# Redesigning a minibinder for a TnsA endonuclease domain protein

The target is a TnsA endonuclease N-terminal domain-containing protein from Bacillaceae.

Target sequence: MAKRNRGTTKKKIEKWTLEGRGQGVGEDYKPWLTIQDVPSEGITPRHKGWKTGRIHHLMSQLELHYLYELEWSQAVIDIREQYPLLPLERTIEIAESLGIKHPNDPKTQEPIVMTTDFMIQQSPPAMISYLQGK

Starting binder sequence: MSARRLARAVLRPRVFRRGGRRVYTYRLELRSGSIITVYVFDSRANSAARRAIQVEWVVLLAAELQ

Backbone model:
Amino acid sequence: MAKRNRGTTKKKIEKWTLEGRGQGVGEDYKPWLTIQDVPSEGITPRHKGWKTGRIHHLMSQLELHYLYELEWSQAVIDIREQYPLLPLERTIEIAESLGIKHPNDPKTQEPIVMTTDFMIQQSPPAMISYLQGK
Amino acid sequence: MSARRLARAVLRPRVFRRGGRRVYTYRLELRSGSIITVYVFDSRANSAARRAIQVEWVVLLAAELQ
Repeated sequence: MAKRNRGTTKKKIEKWTLEGRGQGVGEDYKPWLTIQDVPSEGITPRHKGWKTGRIHHLMSQLELHYLYELEWSQAVIDIREQYPLLPLERTIEIAESLGIKHPNDPKTQEPIVMTTDFMIQQSPPAMISYLQGK
Repeated sequence: MSARRLARAVLRPRVFRRGGRRVYTYRLELRSGSIITVYVFDSRANSAARRAIQVEWVVLLAAELQ
């Protein structure tokens, strides 16, 4: 019998993937983690992004301030916070090859899906490339 | 040299400080001309180990996108 909560991790990944987490672009992007998914030990701000037209879920005031800087950048066209490092097996394999303990849920000791803080889409460096290519 | 090692050789991380934290950025230029930048904040317990895993994940992504 598998240990308690190991099937829960796989079932959670399947459920969250079916809900569209970590997928979509712009207004339709849904972060892998929201402020309701993590224990709050401080201020976890929400901010409606004018570039994306959606509410961003930020894990700290530092991330909020950085979001403001991204919103002011002309090159930035999409901002995806809490982007998942999928598939889970890949980060487990990486951790193993590096000899590093993979992050686990402290309650269940099951591996968790890691996230990046931001994955940003920027306009191409078209000015330099197109000018040289023209 | 493996695709992973080659991708690491061309991936150019930038590091800067924000709010007393180091922020690592990894810029991936796609064949389409699009640019994807991955941001990793240096924070939380085991942040060095977590960052190492994230960096390798980004390197693999870059190798797949080349």

All structures and effects on binding described here are computed predictions, not laboratory measurements.

## Variant 1

Arg44→Pro, Arg50→Thr and Val59→Arg leave predicted binding about the same as for the starting binder, our initial template. Binder positions 44 and 59 make no lasting target contact before or after. In the second helix, Thr50 rests on target Met114 as arginine did, suggesting that the positive charge is dispensable. The replacements are not kept.

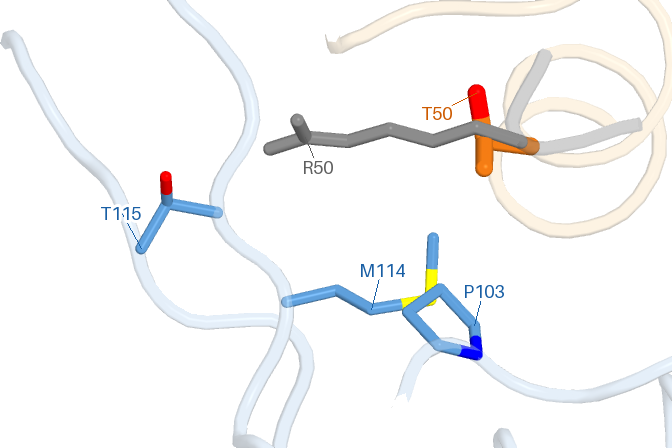
Arg50→Thr near target Pro103, Met114 and Thr115, with the old side chain gray, the new one orange and target residues blue. Here and below, any dashes link polar atoms that lie close in one sampled model; the description keeps to bonds found in a majority of the models.

## Variant 2

With Thr37→Leu and Trp57→Tyr, predicted binding is essentially unchanged, and the template stays. Leu37, in the binder's third strand, preserves backbone pairing with target Ile120 but cannot offer threonine's hydrogen bond to Gln122. In the second helix, Tyr57 gives up target Tyr83 and Met119 while retaining Leu85, Arg90 and the hydrogen bond to the Leu86 backbone. Another aromatic donor apparently serves here.

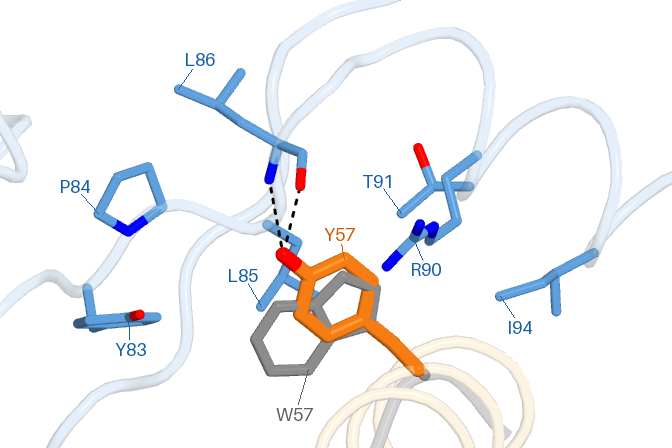
Trp57→Tyr among target Tyr83, Leu85, Leu86, Arg90 and Ile94.

## Variant 3

Thr37→Phe with Trp57→Gln is predicted to impair binding severely and is discarded. The binder cannot be placed reliably, so its new contacts are unknown. Glutamine lacks the broad ring that covered target Leu85 and Arg90, a plausible cost, but the bulky Phe37 in the binder's strand could also be responsible.

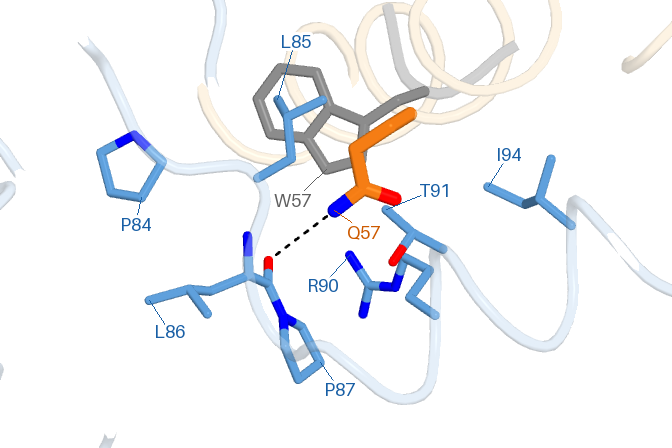
Trp57→Gln with target Leu85, Leu86, Arg90 and Ile94.

## Variant 4

Arg21→Glu, Arg50→Gln and Glu64→Leu are expected to make little difference and are not retained. Binder Glu21 still lies against target Leu62, and Gln50 reaches target Pro103 as well as Met114. Leu64 forfeits the salt bridge to target Arg90, so that charge pair seems inessential in this combination.

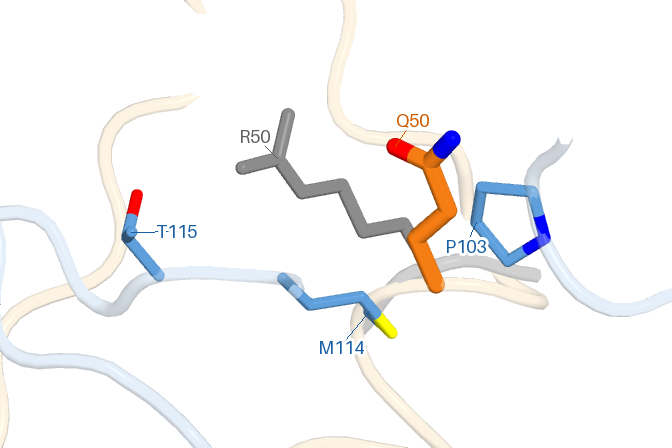
Arg50→Gln beside target Pro103, Met114 and Thr115.

## Variant 5

Predicted binding holds level with Phe16→Trp and Thr37→His, so the template stands. Trp16, in the binder's first strand, takes over the aromatic contact with target Tyr66. His37 maintains the backbone bond to target Ile120 and, being polar like threonine, still hydrogen-bonds to Gln122.

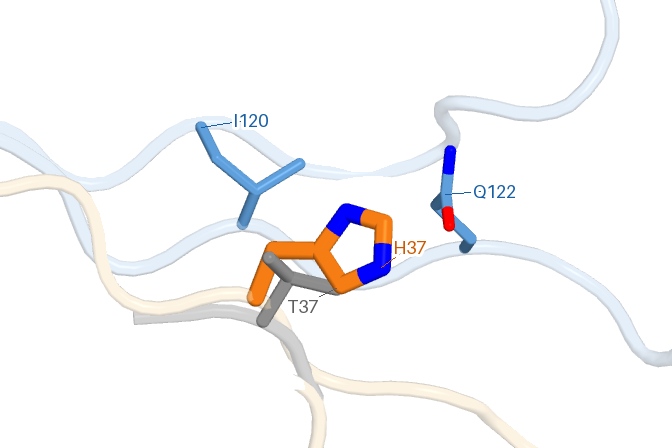
Thr37→His next to target Ile120 and Gln122.

## Variant 6

Arg50→Thr with Gln54→Leu is predicted to improve binding, and both enter the template. In the binder's second helix, Gln54 contacted target Leu85 and Met114 and hydrogen-bonded to the Thr115 backbone. Leu54 gives up that bond but stays against Leu85, while Thr50 only grazes target Pro103 and Met114. Binder Trp57 also gains target Thr91. Leucine probably suits this greasy patch better than an amide. Thr50 brought no evident gain in variant 1, but neither replacement is tested alone.

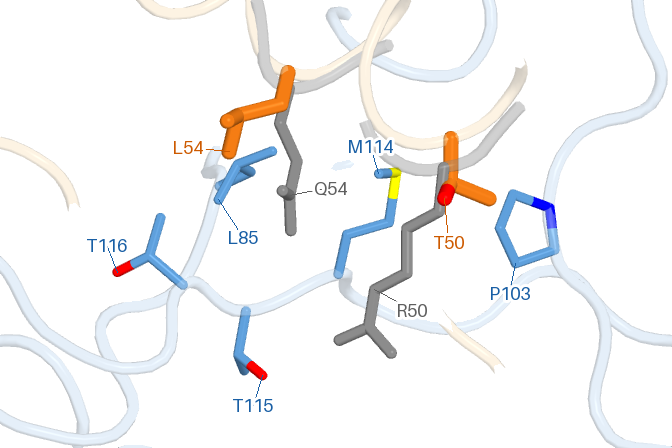
Gln54→Leu and Arg50→Thr with target Leu85, Pro103, Met114 and Thr115.

## Variant 7

Leu54→Gly with Glu64→Asp is expected to give a weaker binder and is dropped. Binder Asp64 preserves the salt bridge to target Arg90, whereas Gly54 scarcely reaches target Leu85. Lost hydrophobic contact and glycine's poor support for a helix are the likelier causes.

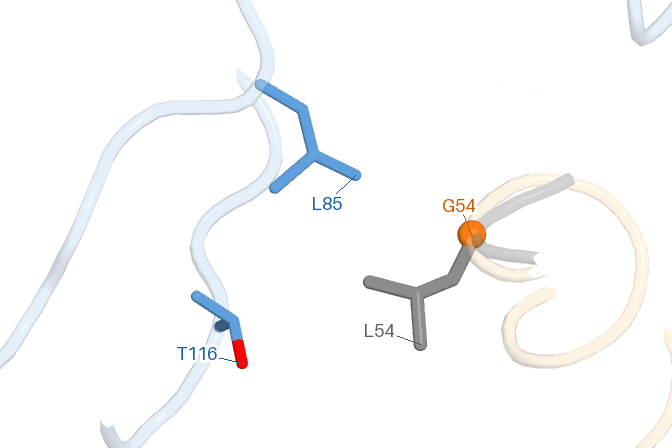
Leu54→Gly beside target Leu85 and Thr116.

## Variant 8

Gly19→Arg and Val38→Ala are together expected to help, and both join the template. Gly19, in a binder loop, only brushed target Leu62; arginine lies along Leu62 and His65 and hydrogen-bonds to the histidine. In the third strand, residue 38 exchanges target Thr116 for Met119. The loop's longer reach is an attractive explanation, although the smaller alanine may contribute too.

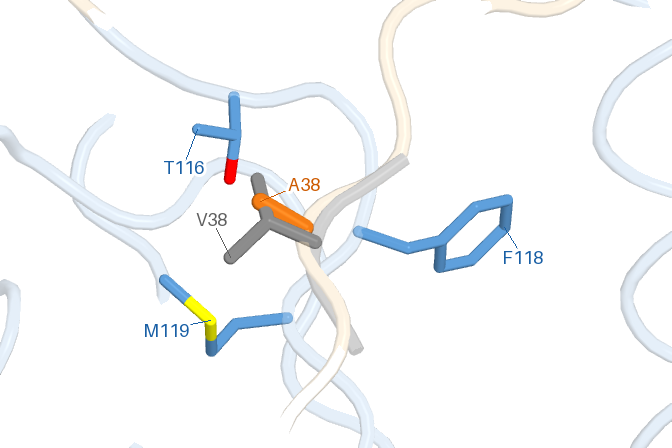
Val38→Ala near target Thr116, Phe118 and Met119.

## Variant 9

The variant carrying Val23→Ile and Ile36→Arg is predicted to bind far worse and is set aside. Binder Ile36 lay against target Met119; in a shifted pose, Arg36 instead pairs its backbone with target Gln122. Ile23 picks up target Leu62, but binder Phe16 and Arg18 leave target Tyr66. A charge may be unwelcome beside the methionine, displacing the strand.

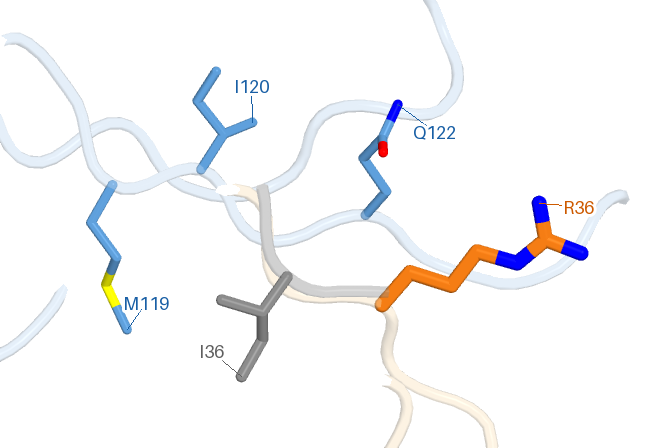
Ile36→Arg with target Met119, Ile120 and Gln122.

## Variant 10

Phe41→Tyr and Ala52→Leu sharply reduce predicted binding, and neither is kept. Binder Phe41 nestled among target Leu62, Glu63, Tyr66 and Phe118. Tyrosine adds a hydrogen bond to the Leu62 backbone but loses both aromatic neighbours, hinting that the hydroxyl fits this pocket poorly. Binder residue 52 remains at the fringe of target Leu98 and Ile100, though its added bulk may also matter.

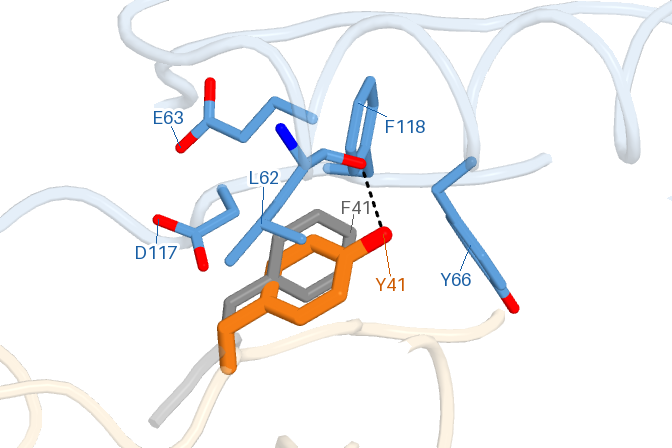
Phe41→Tyr among target Leu62, Glu63, Tyr66 and Phe118.

## Variant 11

Ile35→Glu with Leu61→Tyr is expected to hurt greatly, leaving the template as it is. Binder residue 35 loses its backbone pairing and close contact with target Gln122, while residue 61 trades a glancing contact with target Met119 for one with Arg90. The binder shifts, and its Arg18 parts from target Tyr66 and Glu69. Glutamate favors strands less than isoleucine does, which may loosen the pairing.

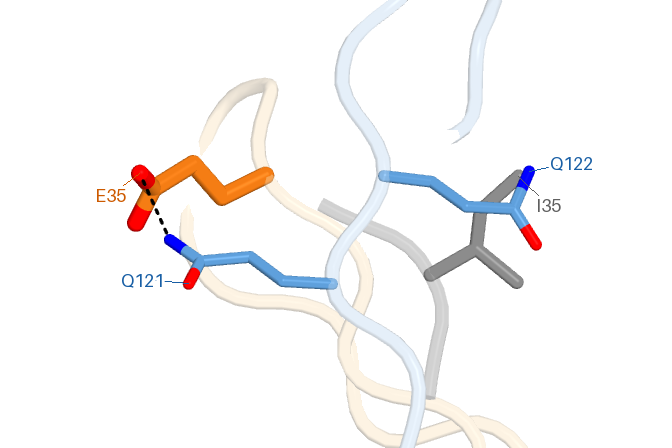
Ile35→Glu near target Gln121 and Gln122, with the old binder superimposed on the new pose.

## Variant 12

Ser34→Asp and Ile35→Thr are predicted to give a much weaker binder and are rejected. Binder Asp34 gains a hydrogen bond to target Gln121, and Thr35 keeps the backbone bond to target Gln122 but loses isoleucine's snug contact there. That loss may count, but the contacts do not explain so large a drop.

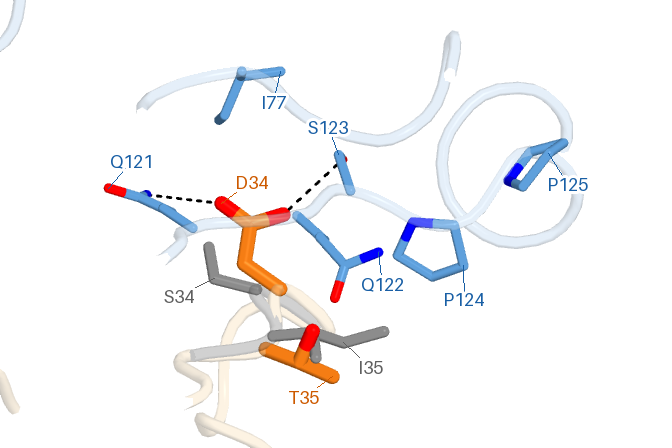
Ser34→Asp and Ile35→Thr along target Gln121, Gln122 and Ser123.

## Variant 13

Predicted binding is greatly reduced by Phe16→Leu with Ile35→Leu, and the pair is dropped. Binder Leu16 no longer holds target Tyr66, and Leu35 loses its backbone bond to target Gln122, only skimming that stretch. Even an isomer changes the pairing, perhaps because isoleucine's β-branch helps keep the strand extended.

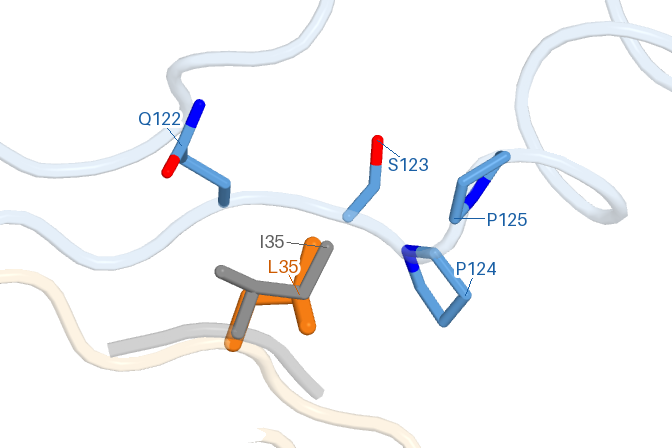
Ile35→Leu beside target Gln122, Ser123, Pro124 and Pro125.

## Variant 14

Arg18→Gln with Thr37→Ile is predicted to impair binding and is not adopted. Neutral Gln18, in the binder's first strand, contacts target His65 and Tyr66 but cannot form the salt bridge with Glu69. Ile37 abandons its backbone bond to target Ile120 for contacts with Thr116 and Met119, and binder Ser34 replaces Ile35 opposite target Gln122. The strand appears to slip out of register, so either replacement could be costly.

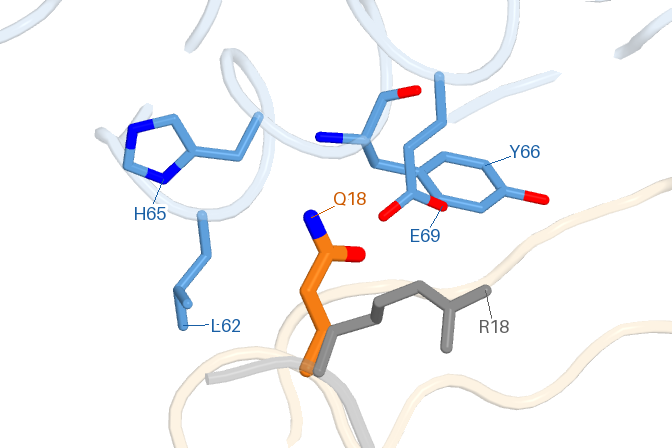
Arg18→Gln with target Leu62, His65, Tyr66 and Glu69.

## Variant 15

With Ile36→Arg, Ala49→Glu and Leu60→Asp, the design is predicted to bind worse, so the template stays. Binder Arg36 again leaves target Met119 to pair with Gln122 as the pose moves. Glu49 maintains contact with target Ile100, but Asp60 largely withdraws from target Arg90 and Ile94. Putting charges in place of the hydrophobic side chains at 36 and 60 is the probable cost.

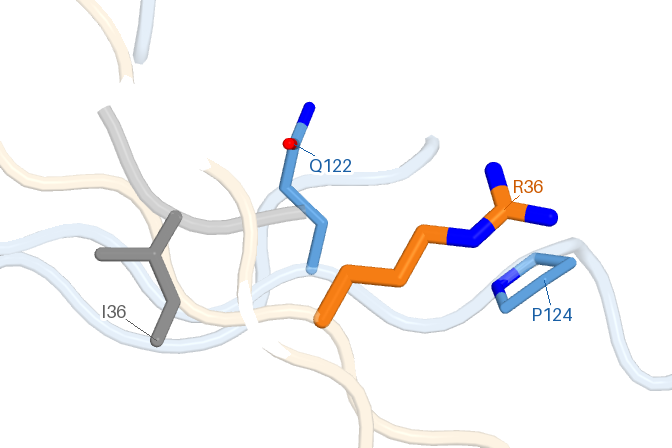
Ile36→Arg near target Gln122 and Pro124, with the old binder overlaid on the new pose.

## Variant 16

Thr37→Phe with Ser43→Pro is expected to weaken binding markedly and is discarded. Binder Phe37 loses the backbone bond to target Ile120 and settles against Tyr83 and Met119, while binder Ile36 takes over that bond in a shifted pose. Loop residue 43 has no lasting target contact in either form. The ring may pull the strand out of register, though proline could also strain the loop.

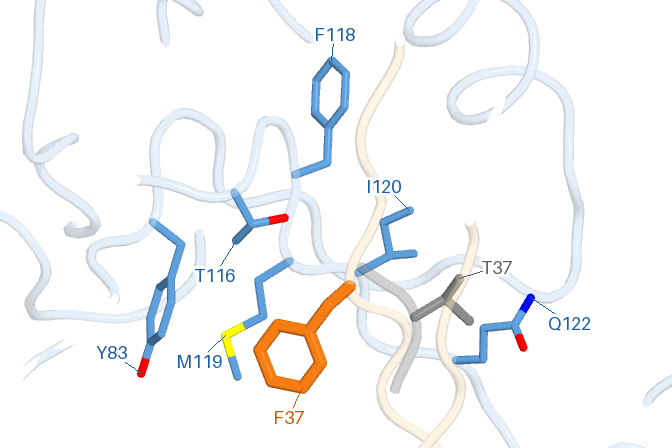
Thr37→Phe among target Tyr83, Met119, Ile120 and Gln122.

## Variant 17

Phe16→Leu, Arg18→Lys and Gly33→Leu are predicted to impair binding strongly, and none is kept. Binder Lys18 preserves the salt bridge to target Glu69, but binder residues 16, 18 and 41 all lose target Tyr66. Leu33 merely brushes target Gln121. Uncovering the tyrosine may be the problem, in which case charge alone is not enough at position 18.

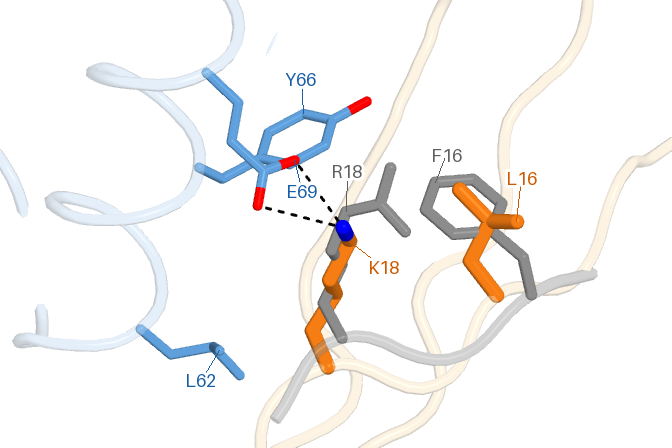
Arg18→Lys and Phe16→Leu with target Leu62, Tyr66 and Glu69.

## Variant 18

Val40→Asn with Ala49→Leu is expected to make a far weaker binder and is set aside. The contacts offer little explanation: binder residue 40 stays marginal to target Asp117, and residue 49 still meets target Ile100. Asparagine may destabilize the third strand, or leucine may crowd the helix.

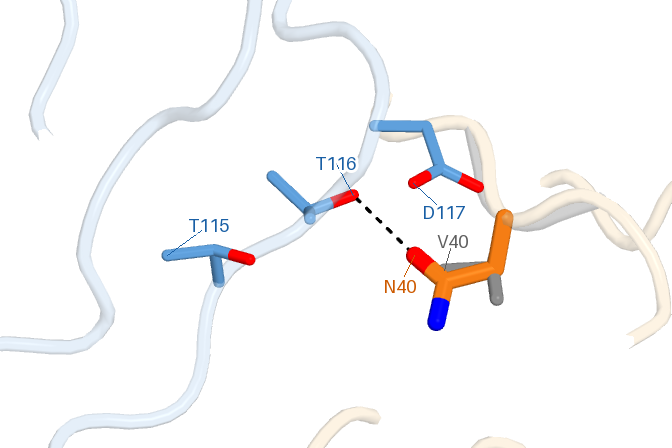
Val40→Asn near target Thr115, Thr116 and Asp117.

## Variant 19

Ala3→Glu, Phe16→Leu and Ala48→Pro improve predicted binding and are carried forward. Binder Leu16 only grazes target Tyr66, while Arg18 adds close contact to its salt bridge with target Glu69. Glu3 and Pro48, in the binder's helices, have no persistent target contacts, so the source of the gain is unclear. Since Leu16 is tolerated here, the losses in variants 13 and 17 probably depend on its companion replacements.

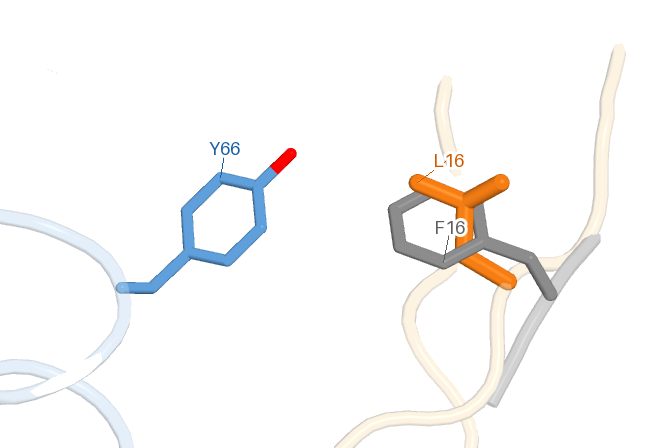
Phe16→Leu beside target Tyr66.

## The resulting design

Variant 19 is the best design overall and is predicted to bind far better than the starting binder, with a confidently modelled interface. It carries Ala3→Glu, Phe16→Leu, Gly19→Arg, Val38→Ala, Ala48→Pro, Arg50→Thr and Gln54→Leu.

Final sequence: MSERRLARAVLRPRVLRRRGRRVYTYRLELRSGSIITAYVFDSRANSPATRAILVEWVVLLAAELQ

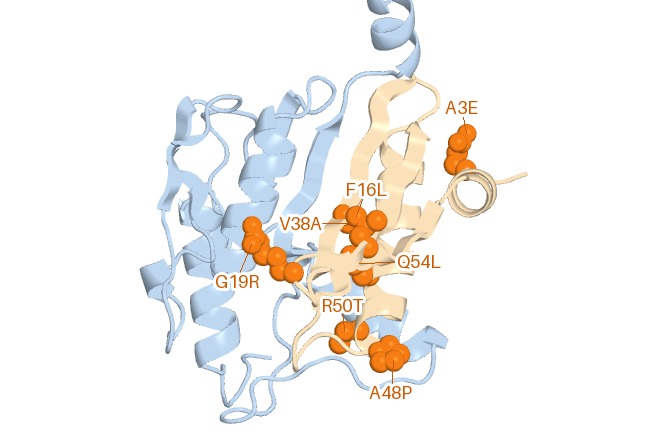
The whole final complex, with the target pale blue, the binder pale orange and side chains that differ from the start as orange spheres.

## What this target wants

The predictions favor a binder strand paired in register with the target's strand, with binder Ile35, Thr37, Tyr39 and Phe41 bonding along target Asp117 to Gln122. Isoleucine is preferred at binder positions 35 and 36. Position 37 accepts threonine, leucine or histidine, whereas variants with isoleucine or phenylalanine fare worse. Phenylalanine at 41 fits against target Tyr66 and Phe118.

On the binder's second helix, the predictions favor a hydrophobic face: Ala49 against target Ile100, Ile53 against target Ile94 and Met114, Leu54 against target Leu85, and Leu60 against target Arg90 and Ile94. Position 57 suits tryptophan or tyrosine, aromatics that can hydrogen-bond to the target's Leu86 backbone. Binder positions 50 and 64 appear more permissive.

Along the target helix bearing Leu62, His65, Tyr66 and Glu69, the favored binder has arginines at 18 and 19, combining long contact surfaces with polar tips. An aromatic at 16 is optional.

Because the replacements come in groups, the warnings are inferences. The predictions argue against charges at binder positions 35, 36 and 60, glycine at 54, a hydroxyl on the ring at 41, and changes that shift the strand or pull Arg18 off target Tyr66.